# Side-chain swaps in a minibinder against a HAD hydrolase-like protein

The surface covered by this binder was a helical face of the target, dotted with charged and polar side chains, together with neighbouring loops that offered two arginines and a leucine. The target was a HAD hydrolase-like protein from the TACK group.

Target sequence: MSKIRAIFFDLDNTLVDFTQMKRESCRAAVQEMISFGLKMNANEAYALLMQTYSKLGLESDIAFTQFLKDNNQFDHKILAAAINKYLETKRNFVKPYPKVKPTLQELKTRRLMMSIVTDAPKTKAYQRLIHMGIDEYFHFVVGFEDTESEKREGLPMKFAIKKLDEEFPNLPNSEVLMVGDSMARDVNPAKQLGLRTALAKYGQQLQEETGTPDYVLNEFSDILKII

Starting 90-residue minibinder: EDEEEESEKEEELRELFERFLKRIIEALEKGDIDEDDIKSFKKEFAYLYKKIKKIKNPDVRYFFKRELQFLYMMLKDFGIDVKDVLEKAQ

Predicted starting complex, target first:
């Protein structure tokens, strides 16, 4: 019925395969720790590091330190080597999903206003966008610092709507599409605010269907079929 | 009273996750995960999945779904695909 005129995108696991980036970077970092003296099986170290991330959050800056301390093997040289390898590997795996760039270009050609709404820290979100060469498609980025709350709590989406309204007064929420890979973080909060919703199923790690998004995307470019 | 019951279920579930992770790590330390280990891990994963689905509090359910996703990816990294047991656990 109503035309979509603006799109809010989740970043991680919607535009970029964050899970693969994290996995590859952490596995490389663990191997480097072992090369510099960590005494632990590589798979065991990876499992324990990922458990540390589960407790601290995937964006934690202290996870390597905490992992090493928890296992009584903290060493500044091991930590430094791990951080260097992590960052080196990350640069190779911050990649958009297939067809993201040409699809964003097409959406821009159709004059859709596009923005990012992410639970990531804003600076880290921009680092990923810039590295992928897609930062200029987005009018604004809502990151964790804007509301100091998570998308599943609702405030980030309300903040994004308010920012949109400042530029485009009288744009109905029903003409805004939220695209994200999580029912709990992206789809459900957007539906509560009257936005239209698209589930980025291709970005889900544990693929289970729950709830009722308006659309399901099996690849990013499917969005062109509903705009 | 409902808070006390949910807290007891949450603590029980946390203990199940901790024990499962310990079993995975112990198997990894040995270097070989055999077919019996794989079957056992799949059963435990399906059990946790079913228990999480029954959680009424959406915040608690969300927390444990995230924990289960970490376990899913870990098992996948080690060559253990649990998709078949998830389809049956619906």
């Amino acid at each position: 019925m109503s035309k979509i005129r603006a799109i809010f995108f989740d970043l991680d696991n919607t535009l970029v395969d964050f899970t693969q980036m994290k996995r590859e970077s952490c596995r490389a970092a663990v191997q480097e720790m072992i090369s510099f003296g960590l005494k632990m099986n590589a798979n065991e170290a990876y499992a324990l590091l990922m458990q540390t991330y589960s407790k601290l959050g995937l964006e934690s800056d202290i996870a390597f330190t905490q992992f090493l301390k928890d296992n009584n093997q903290f060493d500044h040289k091991i930590l430094a080597a791990a951080i260097n390898k992590y960052l080196e590997t990350k640069r190779n795996f911050v990649k958009p999903y297939p067809k993201v760039k040409p699809t964003l270009q097409e959406l821009k050609t159709r004059r859709l206003m596009m923005s990012i709404v992410t639970d990531a820290p804003k600076t880290k979100a921009y680092q990923r966008l810039i590295h992928m060469g897609i930062d200029e498609y987005f009018h604004f980025v809502v990151g964790f610092e804007d509301t100091e709350s998570e998308k599943r709590e609702g405030l980030p989406m309300k903040f994004a709507i308010k920012k949109l309204d400042e530029e485009f007064p009288n744009l109905p929420n029903s003409e805004v599409l939220m695209v994200g890979d999580s029912m709990a973080r992206d789809v459900n909060p957007a539906k509560q605010l009257g936005l239209r919703t698209a589930l980025a199923k291709y970005g889900q790690q544990l693929q289970e269907e729950t709830g009722t998004p308006d659309y399901v995307l099996n690849e990013f470019s499917d969005i062109l079929k509903i705009i | 009273e409902d808070e006390e019951e949910e807290s007891e279920k949450e603590e029980e579930l946390r203990e199940l996750f901790e024990r499962f992770l310990k079993r995975i790590i112990e198997a990894l330390e040995k270097g070989d995960i055999d077919e019996d280990d794989i079957k056992s891990f799949k059963k435990e994963f399906a059990y946790l999945y079913k228990k999480i689905k029954k959680i009424k509090n959406p915040d608690v359910r969300y927390f444990f779904k995230r924990e289960l996703q970490f376990l899913y990816m870990m098992l996948k990294d080690f060559g253990i695909d649990v998709k078949d047991v998830l389809e049956k656990a619906q």

All structures and binding outcomes here were computed, not measured. The binder's third helix supplied most of the starting interface, with help from its first. Each trial was compared with the baseline, meaning the best design up to that point.

## 1. Y49R/Y72I

Binder Tyr72, in helix 3, lay against target Gln205 and Leu206, while Tyr49, in the binder's second helix, had no consistent contact. Against the baseline, Y49R/Y72I was predicted to be worse. The variant could not be placed reliably. Losing a broad ring against that loop may have hurt, though the swaps were not separated.

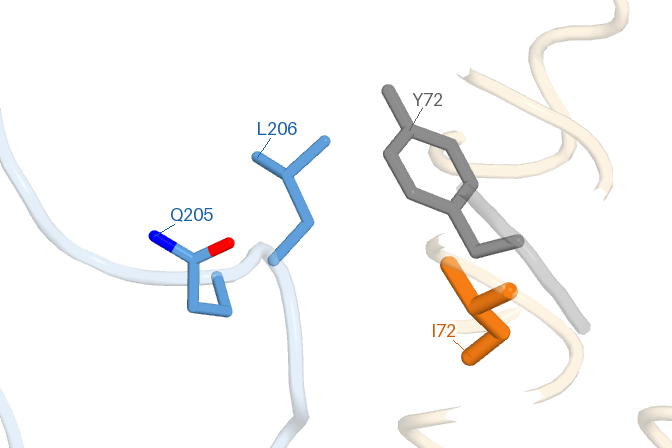
Y72I beside target Gln205 and Leu206, with the old side chain gray, the new one orange and target residues blue. Throughout, dashed lines are the polar contacts of just the one model drawn; the discussion ignores those that don't recur across predictions.

## 2. E29Q/D77L

Binder Glu29, in helix 1, touched the like-charged target Glu44. In helix 3, binder Asp77 formed a salt bridge with target Arg23 and a hydrogen bond to Tyr46. For predicted binding, E29Q/D77L was strongly detrimental, and no dependable complex emerged. Leucine can make neither polar interaction, which probably outweighed any relief of charge repulsion.

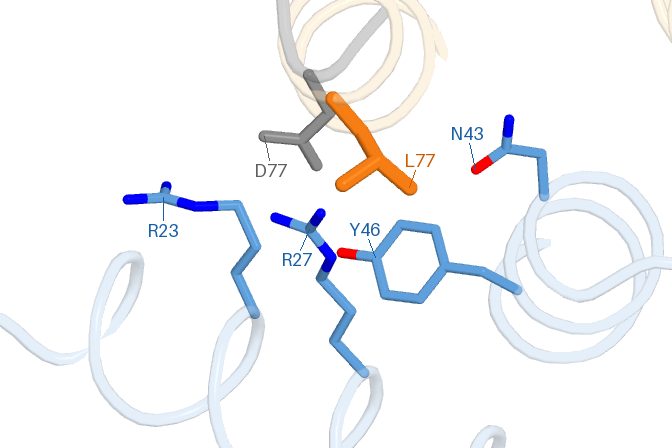
D77L with target Arg23, Arg27, Asn43 and Tyr46.

## 3. Y62F/F70L

On binder helix 3, Tyr62 rested against target Arg152, Ala184 and Arg185, and Phe70 against target Ser54 and Leu58. Carrying Y62F/F70L, the design was predicted to be a weaker binder than the baseline. Phe62 kept the tyrosine's partners, but Leu70 retained only Ser54. Either leucine's different shape or the missing tyrosine hydroxyl could have been responsible.

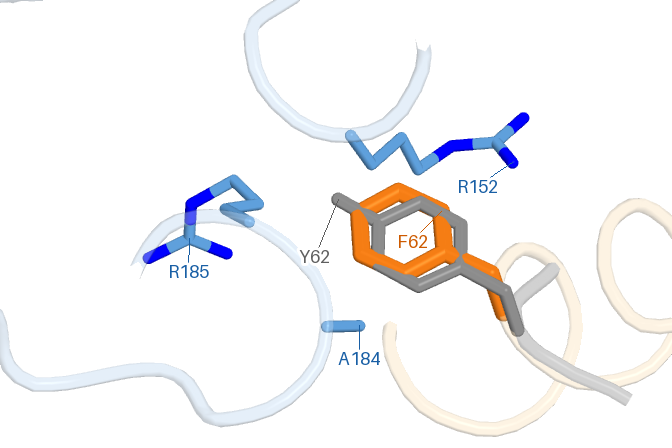
Y62F with target Arg152, Ala184 and Arg185.

## 4. L28D/D59E

Binder Leu28, in helix 1, touched target Asn43, and binder Asp59, in helix 3, paired with target Arg152. After L28D/D59E, the modelled binder held on more loosely than the baseline, and its position was uncertain. Plausibly, an acid near target Glu44 was a poor substitute for leucine, though lengthening Asp59 could also have disturbed its salt bridge.

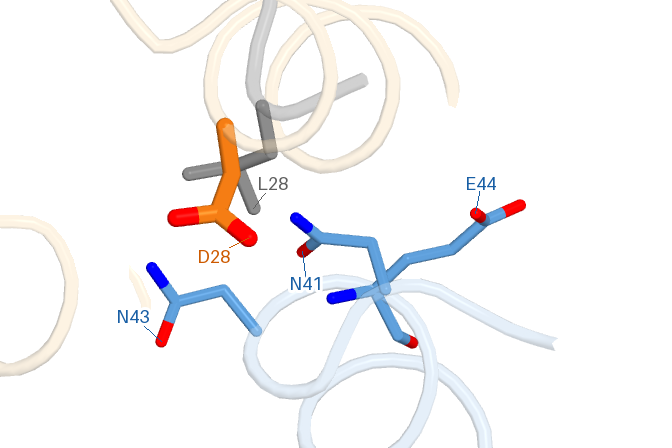
L28D, laid onto the earlier design's pose, near target Asn41, Asn43 and Glu44.

## 5. L21E/K65N

Binder Leu21, in helix 1, leaned on target Gln51, while binder Lys65, in helix 3, grazed target Glu208 and Thr210. With L21E/K65N applied, binding was expected to strengthen, and both swaps entered the baseline.

Glu21 hydrogen-bonded to Gln51, and Asn65 had no lasting contact. Binder Leu28 gained a backbone hydrogen bond with target Asn41, and binder Gln69 bonded to the backbone of target Leu206. A carboxylate suits a glutamine's amide, which may explain the gain, although K65N could share the credit.

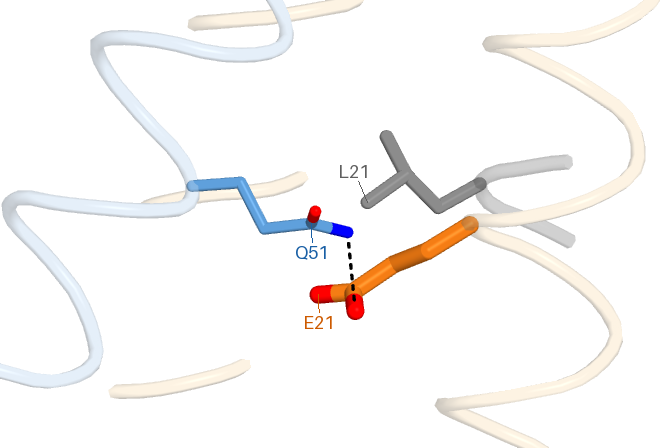
L21E with target Gln51.

## 6. E29D/D77N

Binder Glu29 still sat beside target Glu44, and binder Asp77 engaged target Arg23, Arg27 and Tyr46. Relative to the baseline, E29D/D77N was computed to be far worse, with no trustworthy binding geometry. Asparagine keeps aspartate's shape without its charge, suggesting that the Arg23 salt bridge mattered. However, both Asp77 replacements came with a swap at position 29.

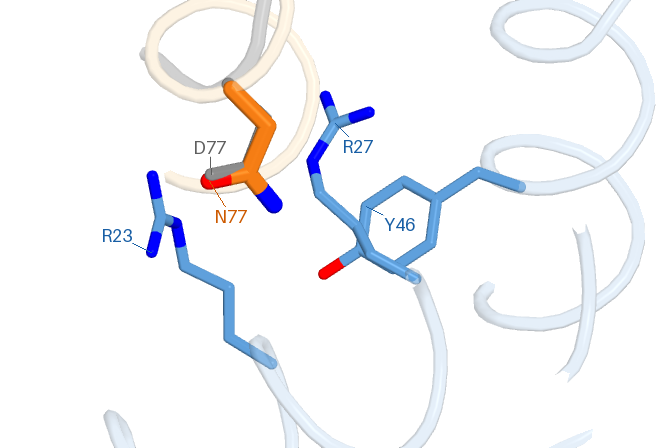
D77N, laid onto the earlier design's pose, near target Arg23, Arg27 and Tyr46.

## 7. E21T/Y62D

Binder Glu21 bonded to target Gln51, and binder Tyr62 spanned target Arg152, Ala184 and Arg185. For modelled binding, E21T/Y62D was highly detrimental.

Thr21 only brushed Gln51. Asp62 kept Ala184 and formed a salt bridge with Arg185, but the bridge from binder Asp59 to Arg152 vanished, as did the hydrogen bonds gained by binder Leu28 and Gln69. Binder Arg66 also came close to the like-charged Arg185. New charge pairing apparently could not repay these costs.

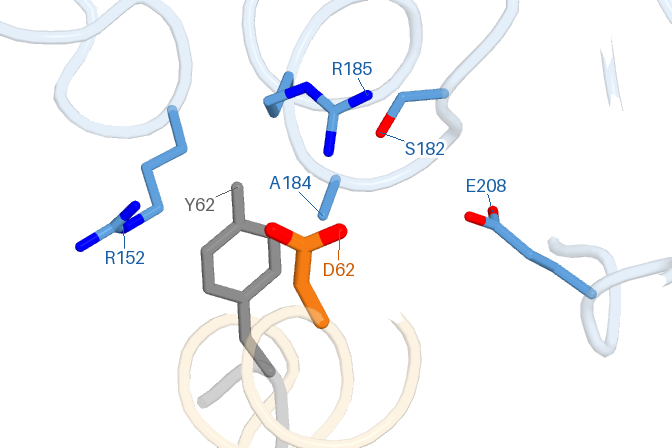
Y62D with target residues including Arg152, Ala184 and Arg185.

## 8. E29Y/F70L

Binder Glu29 contacted target Glu44, and binder Phe70 covered target Ser54 and Leu58. Carrying E29Y/F70L, the design was predicted to be a much weaker binder than the baseline. Tyr29 still touched Glu44, Leu70 again missed Leu58, and binder Leu28 lost its hold on target Asn41 and Asn43. The bulky tyrosine may have unsettled its neighbour, adding to any cost from Leu70.

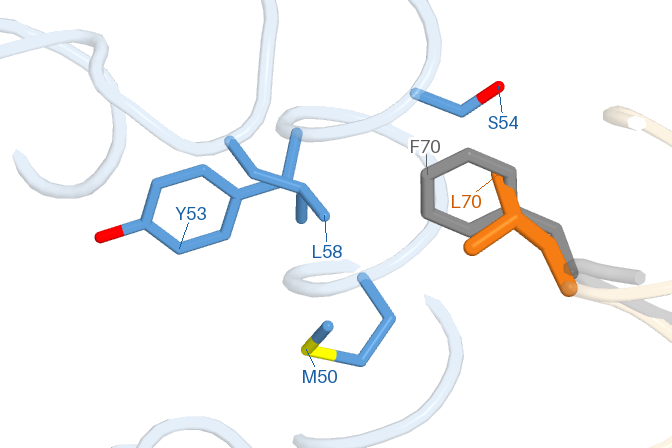
F70L with target Met50, Tyr53, Ser54 and Leu58.

## 9. F45W/Q69I

Binder Phe45, in helix 2, skimmed target Leu206, while binder Gln69 lay against that leucine and bonded to its backbone. After F45W/Q69I, the binder was predicted to hold on far more loosely than the baseline. No reliable arrangement was found. Crowding by tryptophan or a poor fit for isoleucine were possible causes, but there were no contacts to check.

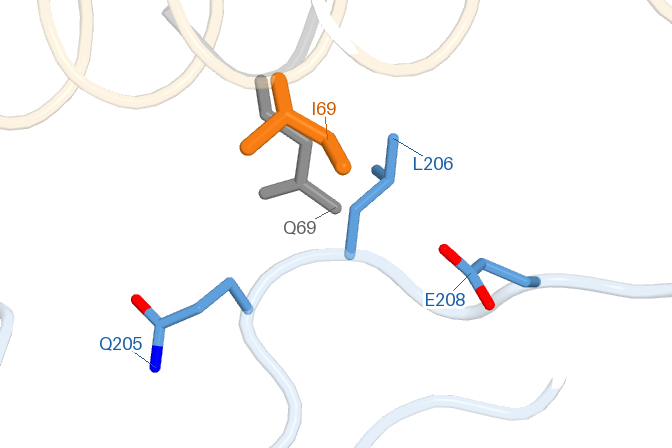
Q69I with target Gln205, Leu206 and Glu208.

## 10. D59Q/M73V

Binder Asp59 made a salt bridge with target Arg152, and binder Met73, in helix 3, met target Thr19 and Gln205. When D59Q/M73V was applied, computed binding weakened. Val73 kept both partners, whereas Gln59 hardly reached Arg152. The lost charge pair seemed the likelier cause, although valine's smaller size might have contributed.

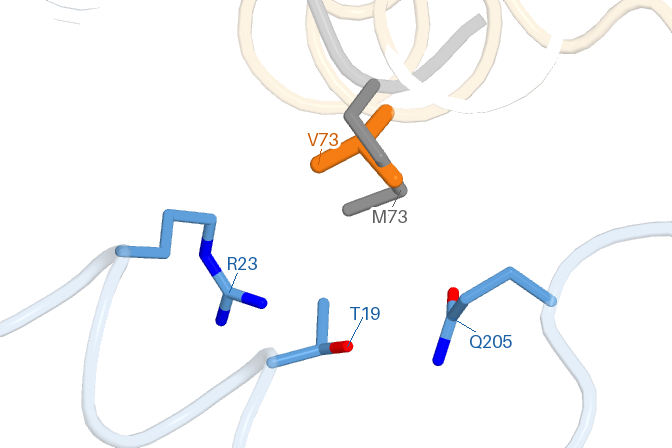
M73V with target Thr19, Arg23 and Gln205.

## 11. I38K/M73I

Binder Ile38, in helix 2, had no regular target partner, and binder Met73 touched target Thr19 and Gln205. Compared with the baseline, I38K/M73I was predicted to be better, and both swaps were kept.

Ile73 retained those contacts and added target Arg23, while Lys38 stayed off the interface. Branched and one carbon larger than valine, isoleucine may have filled this spot more snugly. An indirect contribution from Lys38 remained possible.

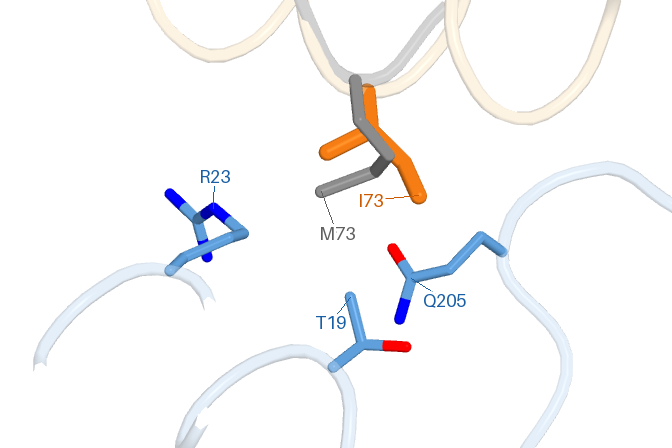
M73I with target Thr19, Arg23 and Gln205.

## 12. K53R/Q69T

Binder Lys53, in helix 2, lacked a consistent contact, and binder Gln69 both touched and hydrogen-bonded to target Leu206. For predicted binding, K53R/Q69T was about neutral, so the baseline stood. Arg53 just grazed target Glu209. Thr69 stayed against Leu206 without the hydrogen bond, suggesting that this bond was dispensable and that losing it would not alone explain trial 9.

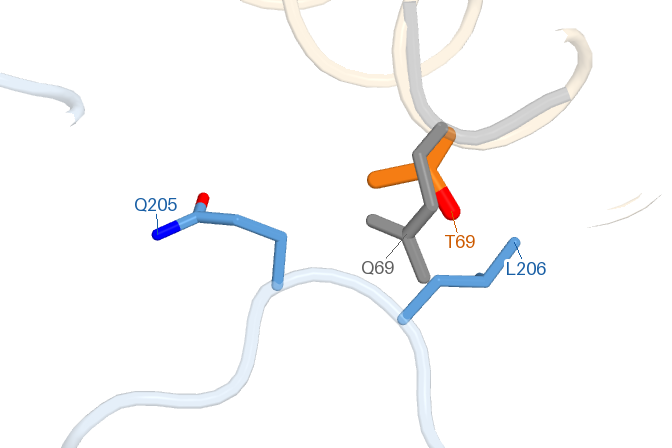
Q69T with target Gln205 and Leu206.

## 13. Y47K/L71N

Neither binder Tyr47, in helix 2, nor binder Leu71, in helix 3, had sustained contact with the target. Carrying Y47K/L71N, the design was predicted to be a stronger binder, and it became the baseline.

The new side chains also stayed off the interface. Binder Ile25 gained contact with target Gln51, and binder Glu21's hydrogen bond to that residue became a backbone one. The helices may have shifted, but the contacts did not clearly explain the gain.

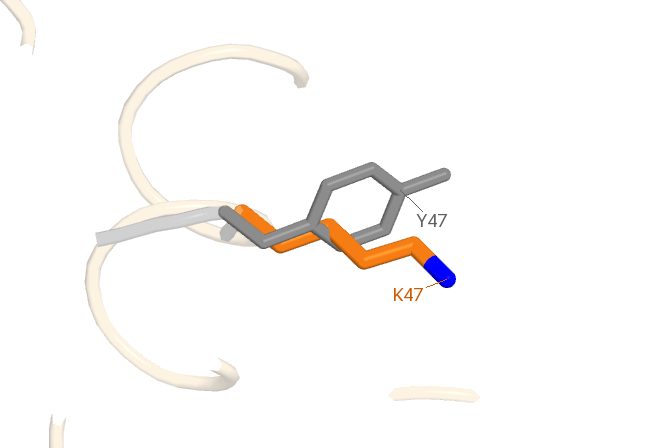
Y47K, with no target residue close enough to be drawn.

## 14. Q69E/F70V

Binder Gln69 bonded to the backbone of target Leu206, and binder Phe70 now rested on target Met50, Gln51 and Ser54. After Q69E/F70V, the modelled binder held on about as tightly as the baseline, and neither swap was kept.

Glu69 touched target Gln205 and Leu206 without the bond, and Val70 reached target Met50, Ser54 and Leu58. Binder Glu21 gained a salt bridge with target Lys55, and binder Tyr49 engaged target Leu206 and Gln207, while binder Glu67 lost Ser54 and binder Tyr72 lost Leu206. Gains and losses probably cancelled, so a ring at position 70 did not appear essential.

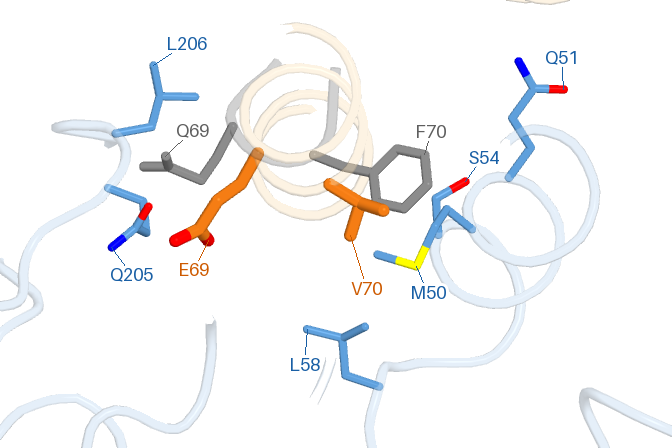
Q69E/F70V with target Met50, Gln51, Ser54, Leu58, Gln205 and Leu206.

## 15. I25A/K53R

Binder Ile25, in helix 1, nestled against target Ala47, Leu48 and Gln51, while binder Lys53 had no regular partner. With I25A/K53R applied, binding was expected to weaken. Ala25 retained only Leu48, and Arg53 made no lasting contact. Since K53R had also appeared in a neutral pair, the lost hydrophobic bulk at position 25 was the likelier cause.

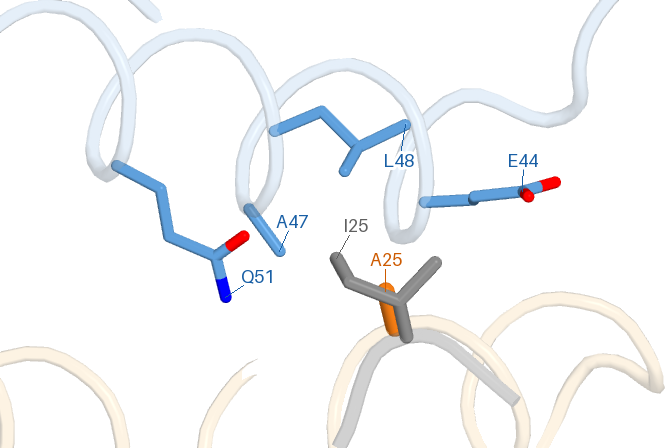
I25A with target Glu44, Ala47, Leu48 and Gln51.

## 16. E21Q/L86A

Binder Glu21 had a backbone hydrogen bond with target Gln51, and binder Leu86, in helix 4, lightly touched target Leu206. Against the baseline, E21Q/L86A was computed to be far worse.

Gln21 lost the bond and only brushed Gln51, Ala86 remained marginal at Leu206, and binder Tyr62 gained a hydrogen bond to target Arg185. These changes hardly accounted for so large a drop. Glutamate's charge may have mattered, or Leu86 may have supported the binder's own fold.

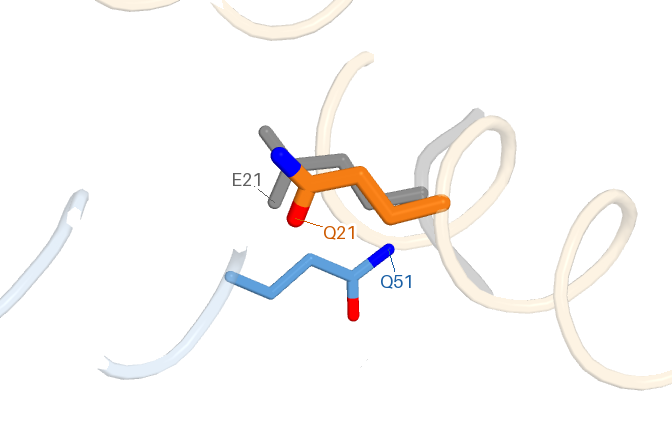
E21Q with target Gln51.

## The best design and what this target wants

The best design came from trial 13 and carried L21E/I38K/Y47K/K65N/L71N/M73I. It was predicted to bind far better than the start, with a confidently modelled interface.

Final sequence: EDEEEESEKEEELRELFERFEKRIIEALEKGDIDEDDKKSFKKEFAKLYKKIKKIKNPDVRYFFNRELQFNYIMLKDFGIDVKDVLEKAQ

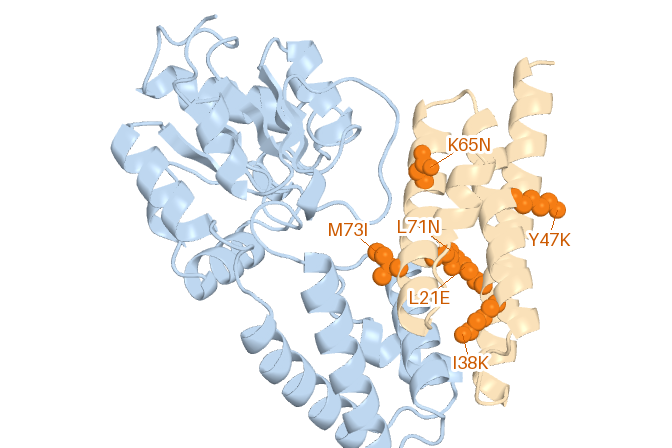
The final complex, with the target pale blue, the binder pale orange and side chains that differ from the start as orange spheres.

Because swaps came in pairs, preferences at single positions remained inferences. Along binder helix 3, the predictions favored aspartates at 59 and 77, facing target Arg152 and Arg23, and tyrosine at 62 across target Arg152, Ala184 and Arg185. They also favored binder Tyr72 against target Gln205 and Leu206, and binder Ile73 against target Thr19, Arg23 and Gln205. Binder position 69 tolerated threonine or glutamate, and position 70 tolerated valine alongside Glu69.

On binder helix 1, the predictions favored Glu21 near target Gln51, with substantial hydrophobic side chains at 25 and 28. Binder Glu29 looked mismatched beside target Glu44, yet every pair that replaced it fared far worse.

The swaps to avoid, on these predictions, were those that neutralized the binder's interface acids, put aspartate at 28 or 62, shrank Ile25, placed leucine at 70, or combined Trp45 with Ile69.